Side-chain swaps in a nanobody directed at a deaminase

The starting design is a 112-residue nanobody (VHH) modelled against 2-iminobutanoate/2-iminopropanoate deaminase from the Bacteroidota/Chlorobiota group. The structures here are computed, and every stated effect on binding comes from calculation rather than experiment.

Target sequence: MDPQVFNTPNAPRPNAFVPQAVIAGNLIFVSGTVGTDLSTGKLVAGGYEEQVVQSFKNVKTILEDAGSSLDKVVKITVFMVSGQDPYFSVINKVYSTFFPKVTPARSAPQVMPFPGGILFSVECIAIIG

Starting nanobody: EVQLVESGGGLVQAGGSLRLSCVASGIINSNSLYAWYRQPPGNERDWVATILPGRSRLADSVKGRFTVSRDNAKNTLYLQMNSLEPEDTATYYCWDNAHMIWGQGTLVTVSS

The two are predicted to dock like this:
């Protein structure tokens, strides 16, 4: 089955190099998604926690407009700029509000800084249907 | 170059039906993803439906009243709207998920 590019107008615009997601068979592969506010086109105001919340909201929109949902996520990777959340207390607090069931497999690497003030990025794989 | 043209909009009384069409000027790939969105007057564009390969998904607000289909031979996507309500009044747009292209829109007005 050929992979299909997926982009919704209700989530922040993808860059020139990657789509918001790719669909292959019954799986959707969501690209690294950051805390961009759709209404301004810029990162949400505040800091790390606000970016975490907005990143998850953006993923939720991408999944739902593709016919999936957060409760259908099977694998998630959260990329946190080193030093922002050394004990994972912020990510785990926010994460539990978006993933209240303990269902996705999760990796949580700490990374070197991203360009443009980005402190958090998230990618995931979910089932469609 | 891909262009999308919607048609079939118009004035209809509450409880009525309309079928909207979206014709692609390029090749409709049977594996491509397309969607319907609507923009009520003075509001933002809301997702209505997505046409996936072999399946579809509709917004909760239109489930049971609207259906979507595609005819690959005619390069055409359809939105069948039944049991229309005044709240369905909007300009309806077709969206190509891969190329990020909007159609021009077709106005649906539902009178009480």
């Amino acid at each position: 089955m050929d992979p299909q590019v997926f982009n919704t107008p209700n989530a922040p615009r993808p860059n020139a190099f990657v789509p918001q997601a790719v669909i292959a068979g019954n799986l959707i592969f969501v690209s690294g998604t950051v805390g961009t506010d759709l209404s301004t086109g810029k990162l949400v105001a505040g800091g790390y926690e606000e970016q975490v919340v907005q990143s998850f909201k953006n993923v939720k929109t991408i999944l739902e407009d593709a016919g999936s949902s957060l409760d259908k996520v099977v694998k998630i990777t959260v990329f946190m700029v080193s030093g922002q959340d050394p004990y994972f207390s912020v990510i785990n607090k926010v994460y539990s509000t978006f993933f209240p069931k303990v269902t996705p497999a999760r990796s949580a690497p700490q990374v070197m800084p991203f360009p443009g003030g980005i402190l958090f990025s998230v990618e995931c794989i979910a089932i469609i249907g | 170059e891909v262009q999308l043209v919607e048609s079939g909009g118009g004035l209809v009384q509450a409880g009525g039906s309309l079928r909207l069409s979206c014709v692609a000027s390029g090749i409709i790939n049977s594996n491509s993803l397309y969607a319907w969105y609507r923009q009520p007057p003075g509001n933002e564009r809301d997702w209505v439906a997505t046409i996936l390969p072999g399946r579809s998904r509709l917004a909760d607000s239109v489930k049971g009243r609207f259906t979507v289909s595609r005819d690959n031979a005619k390069n055409t996507l359809y939105l069948q709207m039944n049991s229309l309500e005044p709240e369905d009044t909007a300009t309806y747009y077709c969206w190509d998920n891969a190329h990020m292209i909007w159609g021009q829109g077709t106005l649906v007005t539902v009178s009480s």

Residues are numbered sequentially along each chain, without an antibody numbering scheme. The nanobody lies along the target's N-terminal segment. N31 and L33 of CDR1 and P53 of CDR2 meet target Q4, with L33 also reaching F6. In CDR3, W95, N97 and M100 follow the target from F6 to P14, while framework residues Y37 and W102 rest against its P9.

A neighboring patch surrounds the end of a target helix. Here nanobody Y37, W47 and T50 engage D65, and the CDR2 arginines R55 and R57 lie against target I128 and G67, respectively. Each design below is compared with the reference, the best design up to that point, beginning with this one.

1. L33→T is predicted to stabilize the complex. The CDR1 leucine lies against target Q4 and F6, whereas the smaller, polar threonine only grazes Q4 and V5. Elsewhere, the backbone of nanobody R45 gains a hydrogen bond to target N10 and W47 reaches target G67, although N97 loses its backbone pairing with target N7. Since the threonine itself contributes little contact, it may help by letting the nanobody settle differently. This design becomes the reference.

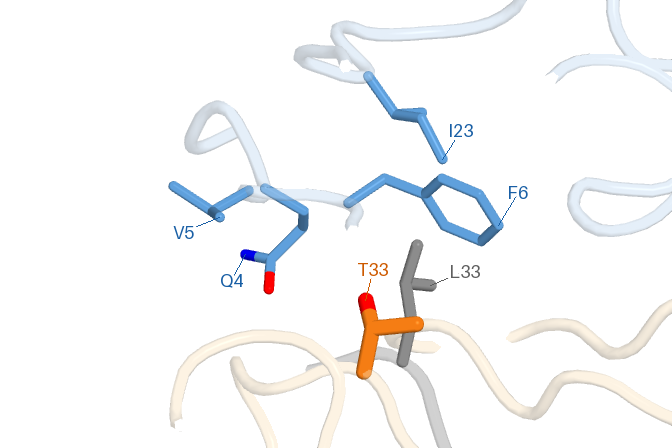
Position 33 in L33→T, with the old side chain gray, the new one orange and target Q4, V5, F6 and I23 blue. Only one of the repeated predictions is pictured each time, with dashes for its possible hydrogen bonds; some don't hold up in repeat predictions, and the text doesn't count them.

2. With T33→R/R55→M, predicted affinity falls sharply. No reliable pose emerges, so only the old contacts can guide an explanation. A long, charged arginine may not fit where threonine skirts target Q4 and V5. Methionine, meanwhile, cannot donate the hydrogen bond that R55 makes in the reference to the backbone of target G25. Either swap could be responsible, and neither is kept.

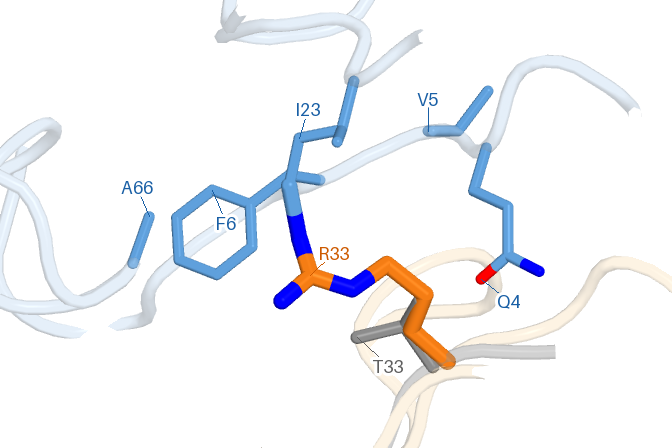
The T33→R swap near target Q4, V5, F6, I23 and A66.

3. L52→P is computed to be strongly unfavorable. The leucine makes only glancing contact with target I23, too little to explain the result, and the variant cannot be placed with confidence. Proline restricts the backbone and lacks an amide hydrogen, so a second proline directly before P53 may distort CDR2. Leucine stays.

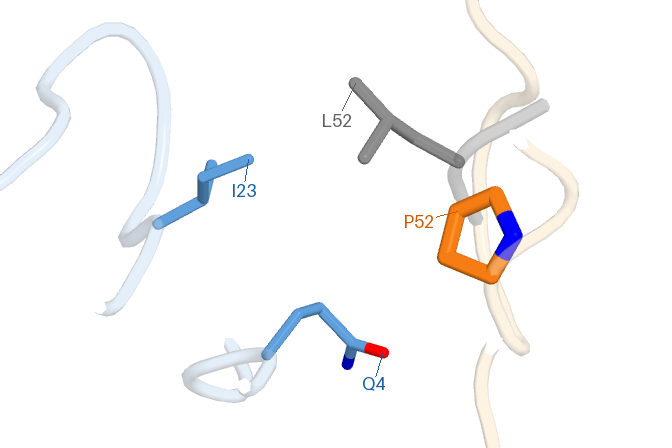
The L52→P swap beside target Q4 and I23.

4. For P53→R, predicted affinity is lower. The proline ring sits against target Q4, and the arginine variant has no dependable binding mode. Although the acidic target residue D2 is nearby, a flexible cation apparently does not make up for a compact ring that also constrains the loop. The reference is unchanged.

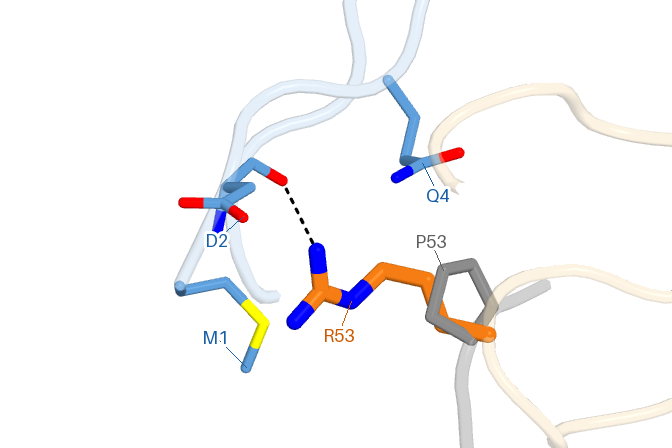
The P53→R swap with target M1, D2 and Q4.

5. R55→M/M100→F is predicted to destabilize the complex greatly. Position 55 again loses its hydrogen-bond donor for target G25, while a rigid aromatic ring replaces the pliable methionine lying against target N7 and P14. The pose is too uncertain to show new contacts. Sharing R55→M with design 2 makes that swap a suspect, but it is never tested alone, and phenylalanine may add a penalty of its own. Both swaps are dropped.

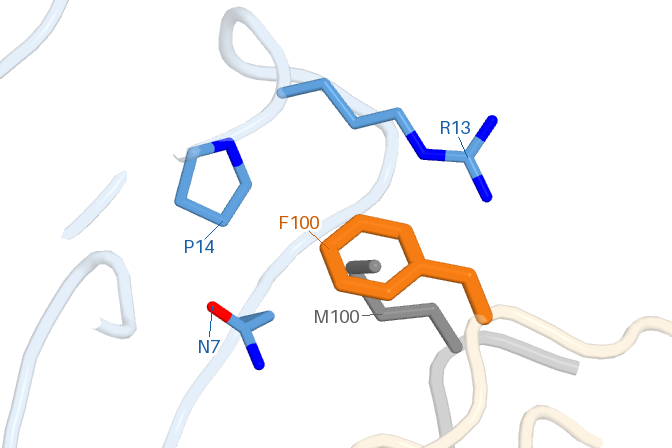
The M100→F swap beside target N7, R13 and P14.

6. The predicted effect of N31→Y/W95→V is strongly negative. In the reference, N31 bonds to target Q4 through its backbone, and W95 both covers target N7 and P9 and donates a hydrogen bond to the N7 backbone. Valine has neither the indole's broad face nor its NH, which offers a plausible explanation. With no trustworthy model of the complex, however, the tyrosine's share is unknown. The pair is set aside.

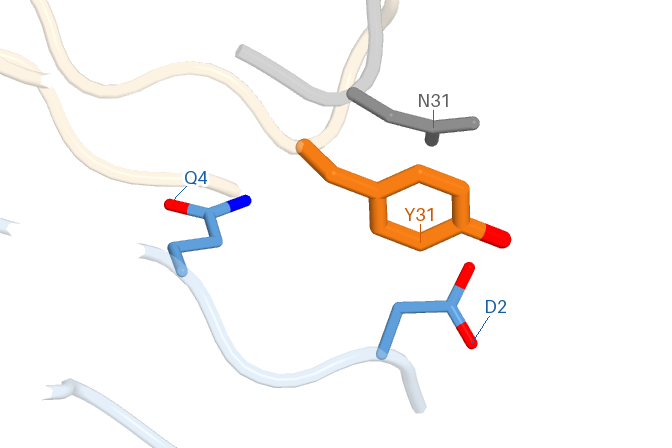
The N31→Y swap near target D2 and Q4.

7. With T33→Y/N97→D, predicted affinity is much lower. Again the binding mode is unresolved. Tyrosine, like arginine in design 2, adds bulk beside target Q4 and V5. N97 lies on target F6 and bonds to N7 through its backbone, so aspartate would put a negative charge against an uncharged stretch, where shedding water could be costly. The two effects cannot be separated, and the reference stands.

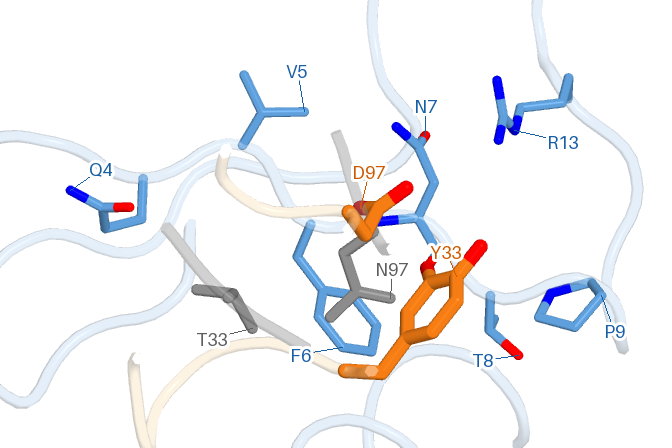
The N97→D/T33→Y swaps along target Q4 to P9, with R13 also drawn.

8. R55→K is computed to be unfavorable. Lysine keeps both the positive charge and the hydrogen bond to the target G25 backbone. Nanobody R57 gains a bond to the backbone of target G67, while R45 loses its bond to target N10. These exchanges do not clearly explain the outcome, though arginine's broader guanidinium group may suit the site better than an amine. R55 is retained.

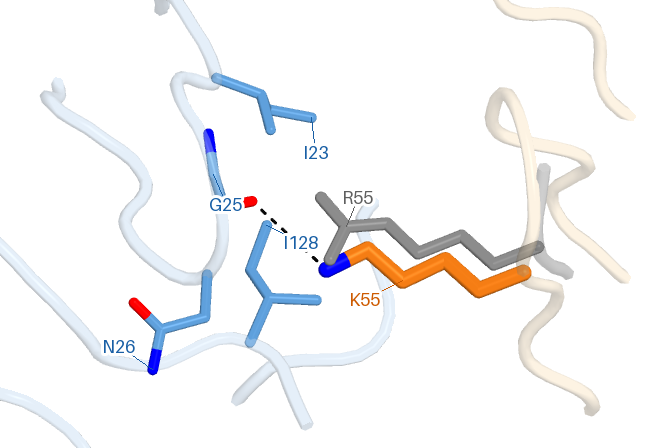
The R55→K swap among target I23, G25, N26 and I128.

9. For S32→T/P53→G, predicted affinity drops steeply. Nanobody S32 only brushes target Q4, while P53 rests against it, and the variant yields no credible pose. Glycine removes the ring and loosens CDR2, and threonine adds a branch close to the CDR1 backbone. Either could unsettle the fit around Q4, and neither is carried forward.

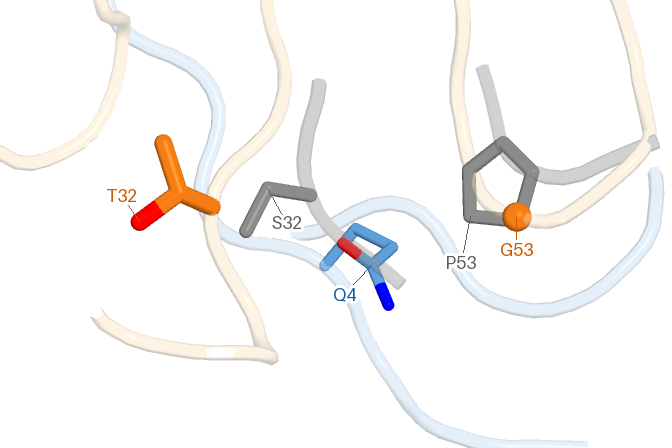
The P53→G/S32→T swaps around target Q4.

10. N31→R/N97→S is predicted to stabilize the complex substantially. R31 preserves the backbone hydrogen bond to target Q4 and adds a salt bridge to target D2. S97 gives up the asparagine's packing against target F6 but keeps the backbone bond to N7, and its hydroxyl now bonds to the N7 backbone as well. Nanobody W47 also gains contact with target E64, and A98 with target V5. Charge pairing and a short, well-placed hydroxyl both make chemical sense, but neither swap can be credited alone. Both enter the new reference.

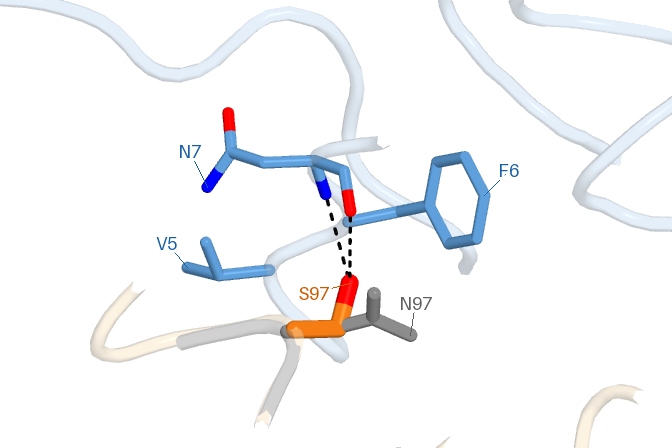
The N97→S swap beside target V5, F6 and N7.

11. S32→Y/P53→K is computed to be highly unfavorable. Y32, like the serine, scarcely meets target Q4. K53 replaces proline's packing on Q4 with a backbone hydrogen bond to it and forms a salt bridge to target D2, while nanobody T33 gains a bond to the target V5 backbone. However, R31 loses its own bridge to D2. The two cations may compete for the same carboxylate, so that the new bridge merely replaces the old, though the tyrosine could also be responsible. Neither swap is adopted.

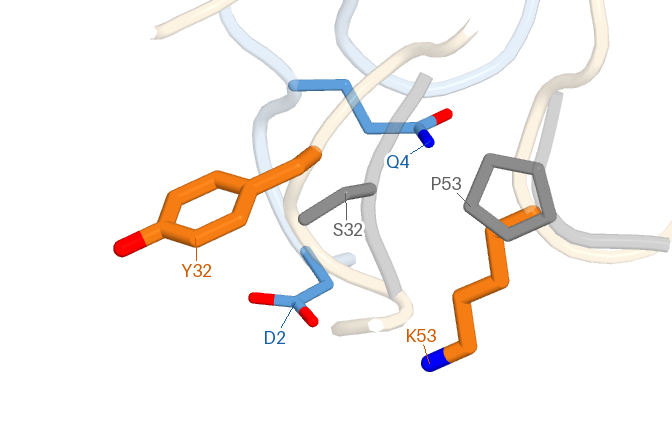
The P53→K/S32→Y swaps near target D2 and Q4.

12. With S30→D/M100→L, predicted affinity rises. S30 has no persistent target contact, and D30 lightly touches target D2, P3 and Q4. L100 keeps the methionine's contacts with target N7 and P14 but not R13. The more telling change may lie in CDR1: the backbones of R31 and T33 now both hydrogen-bond to the backbone of target V5, and T33 settles against Q4. In exchange, R31 loses its bond to Q4 and nanobody A98 loosens from V5. Closer backbone pairing could explain the gain, although which swap produces it is unknown. This design becomes the reference.

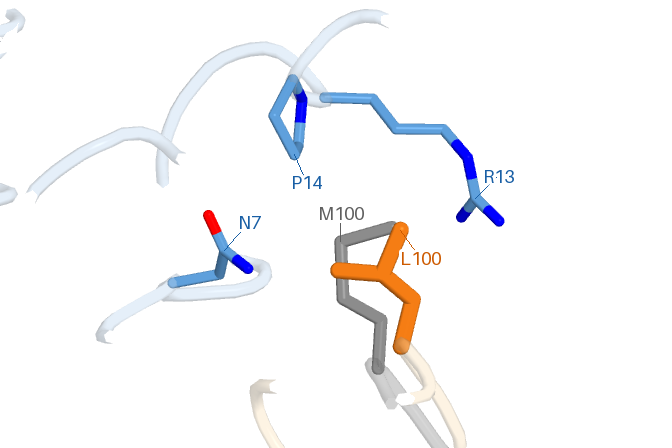
The M100→L swap beside target N7, R13 and P14.

13. The predicted effect of S32→Y on its own is strongly negative. Serine lightly touches target Q4 and V5, whereas tyrosine finds no lasting contact. Its neighbors R31 and T33 both lose their backbone pairing with V5, and T33 comes away from Q4. The large ring probably disturbs the shape or seating of CDR1, which suggests that it also contributes to the loss in design 11. Serine stays.

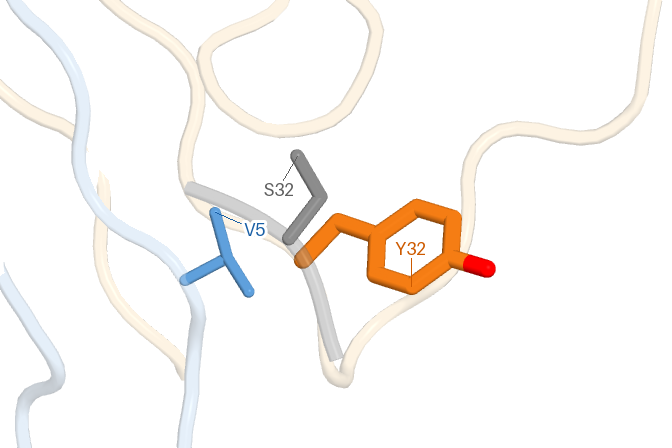
The S32→Y swap near target V5.

14. R57→L/A98→N is predicted to destabilize the complex. R57 lies along target A66 and G67 and hydrogen-bonds to the backbone of I128 and G129 at the target's C-terminus. Leucine, shorter and nonpolar, merely grazes A66. N98 touches target V5 as faintly as alanine does. Nanobody L52 gains packing on target I23, but the CDR1 backbone pairing with V5 and the T33 contact with Q4 disappear. Losing the arginine is a likely cause, although the asparagine may contribute. The reference keeps both original residues.

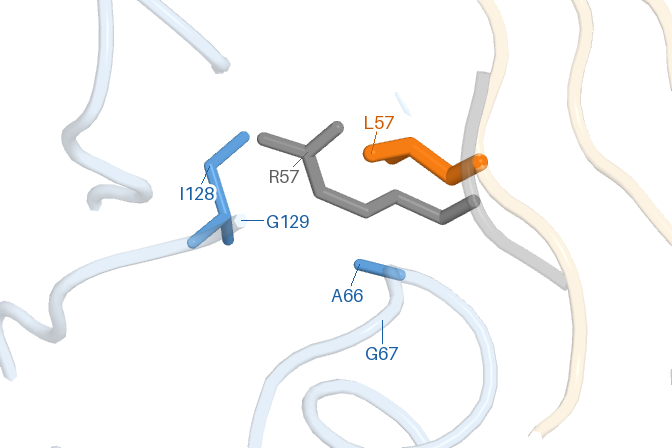
The R57→L swap with target A66, G67, I128 and G129.

15. When R55→K is made in the current reference, predicted affinity falls. As in design 8, lysine preserves the hydrogen bond to target G25. This time nanobody T50 loses contact with target F6, and R57 with target A66. A penalty in both backgrounds suggests that arginine offers more than its charge and that bond, perhaps helping to position CDR2. The swap is not kept.

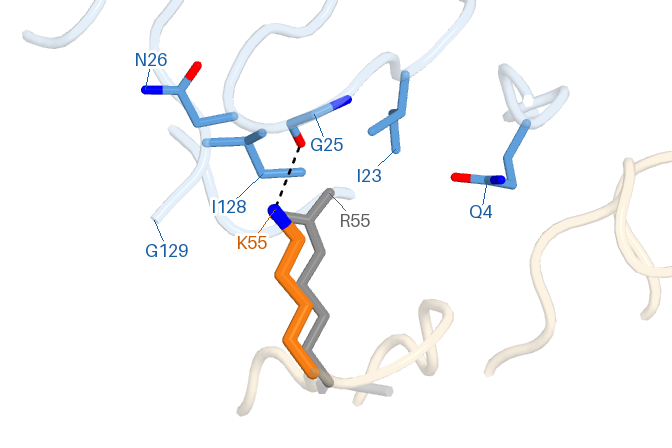
The R55→K swap with target I23, G25, N26, I128 and G129.

Design 12 is the best overall. It carries S30→D/N31→R/L33→T/N97→S/M100→L, its interface is modelled with confidence, and its predicted affinity is much higher than that of the starting design.

Final nanobody: EVQLVESGGGLVQAGGSLRLSCVASGIINDRSTYAWYRQPPGNERDWVATILPGRSRLADSVKGRFTVSRDNAKNTLYLQMNSLEPEDTATYYCWDSAHLIWGQGTLVTVSS

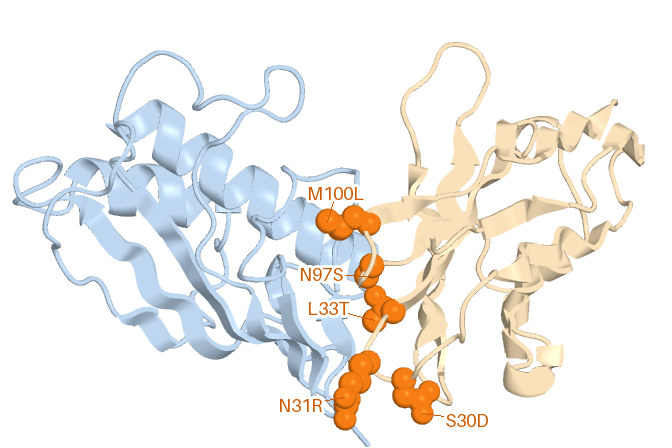
The whole final complex, with the target pale blue, the nanobody pale orange and side chains that differ from the start as orange spheres.

Against this target, the predictions favor a binder that follows the N-terminal backbone closely. In CDR1, that means an arginine at 31 to reach target D2, with small residues at 32 and 33 that allow backbone pairing with target V5. In CDR3, the favored combination is W95 against target N7 and P9, a small hydroxyl at 97 to bond to the N7 backbone, and an aliphatic side chain at 100 against P14. The preferences at 31, 95, 97 and 100, like that for D30, rest on paired swaps.

In CDR2, the predictions favor leucine at 52, proline at 53 against target Q4, and arginines at 55 and 57 to reach the target backbone at G25 and the C-terminus. Nanobody Y37, R45, W47, T50 and W102 complete the interface around target T8 to N10 and D65, but none is varied here. The swaps to avoid on single-change evidence are tyrosine at 32, proline at 52, arginine at 53 and lysine at 55. Paired swaps also caution against bulk at 33, a second cation competing for target D2, and nonpolar replacements for either CDR2 arginine.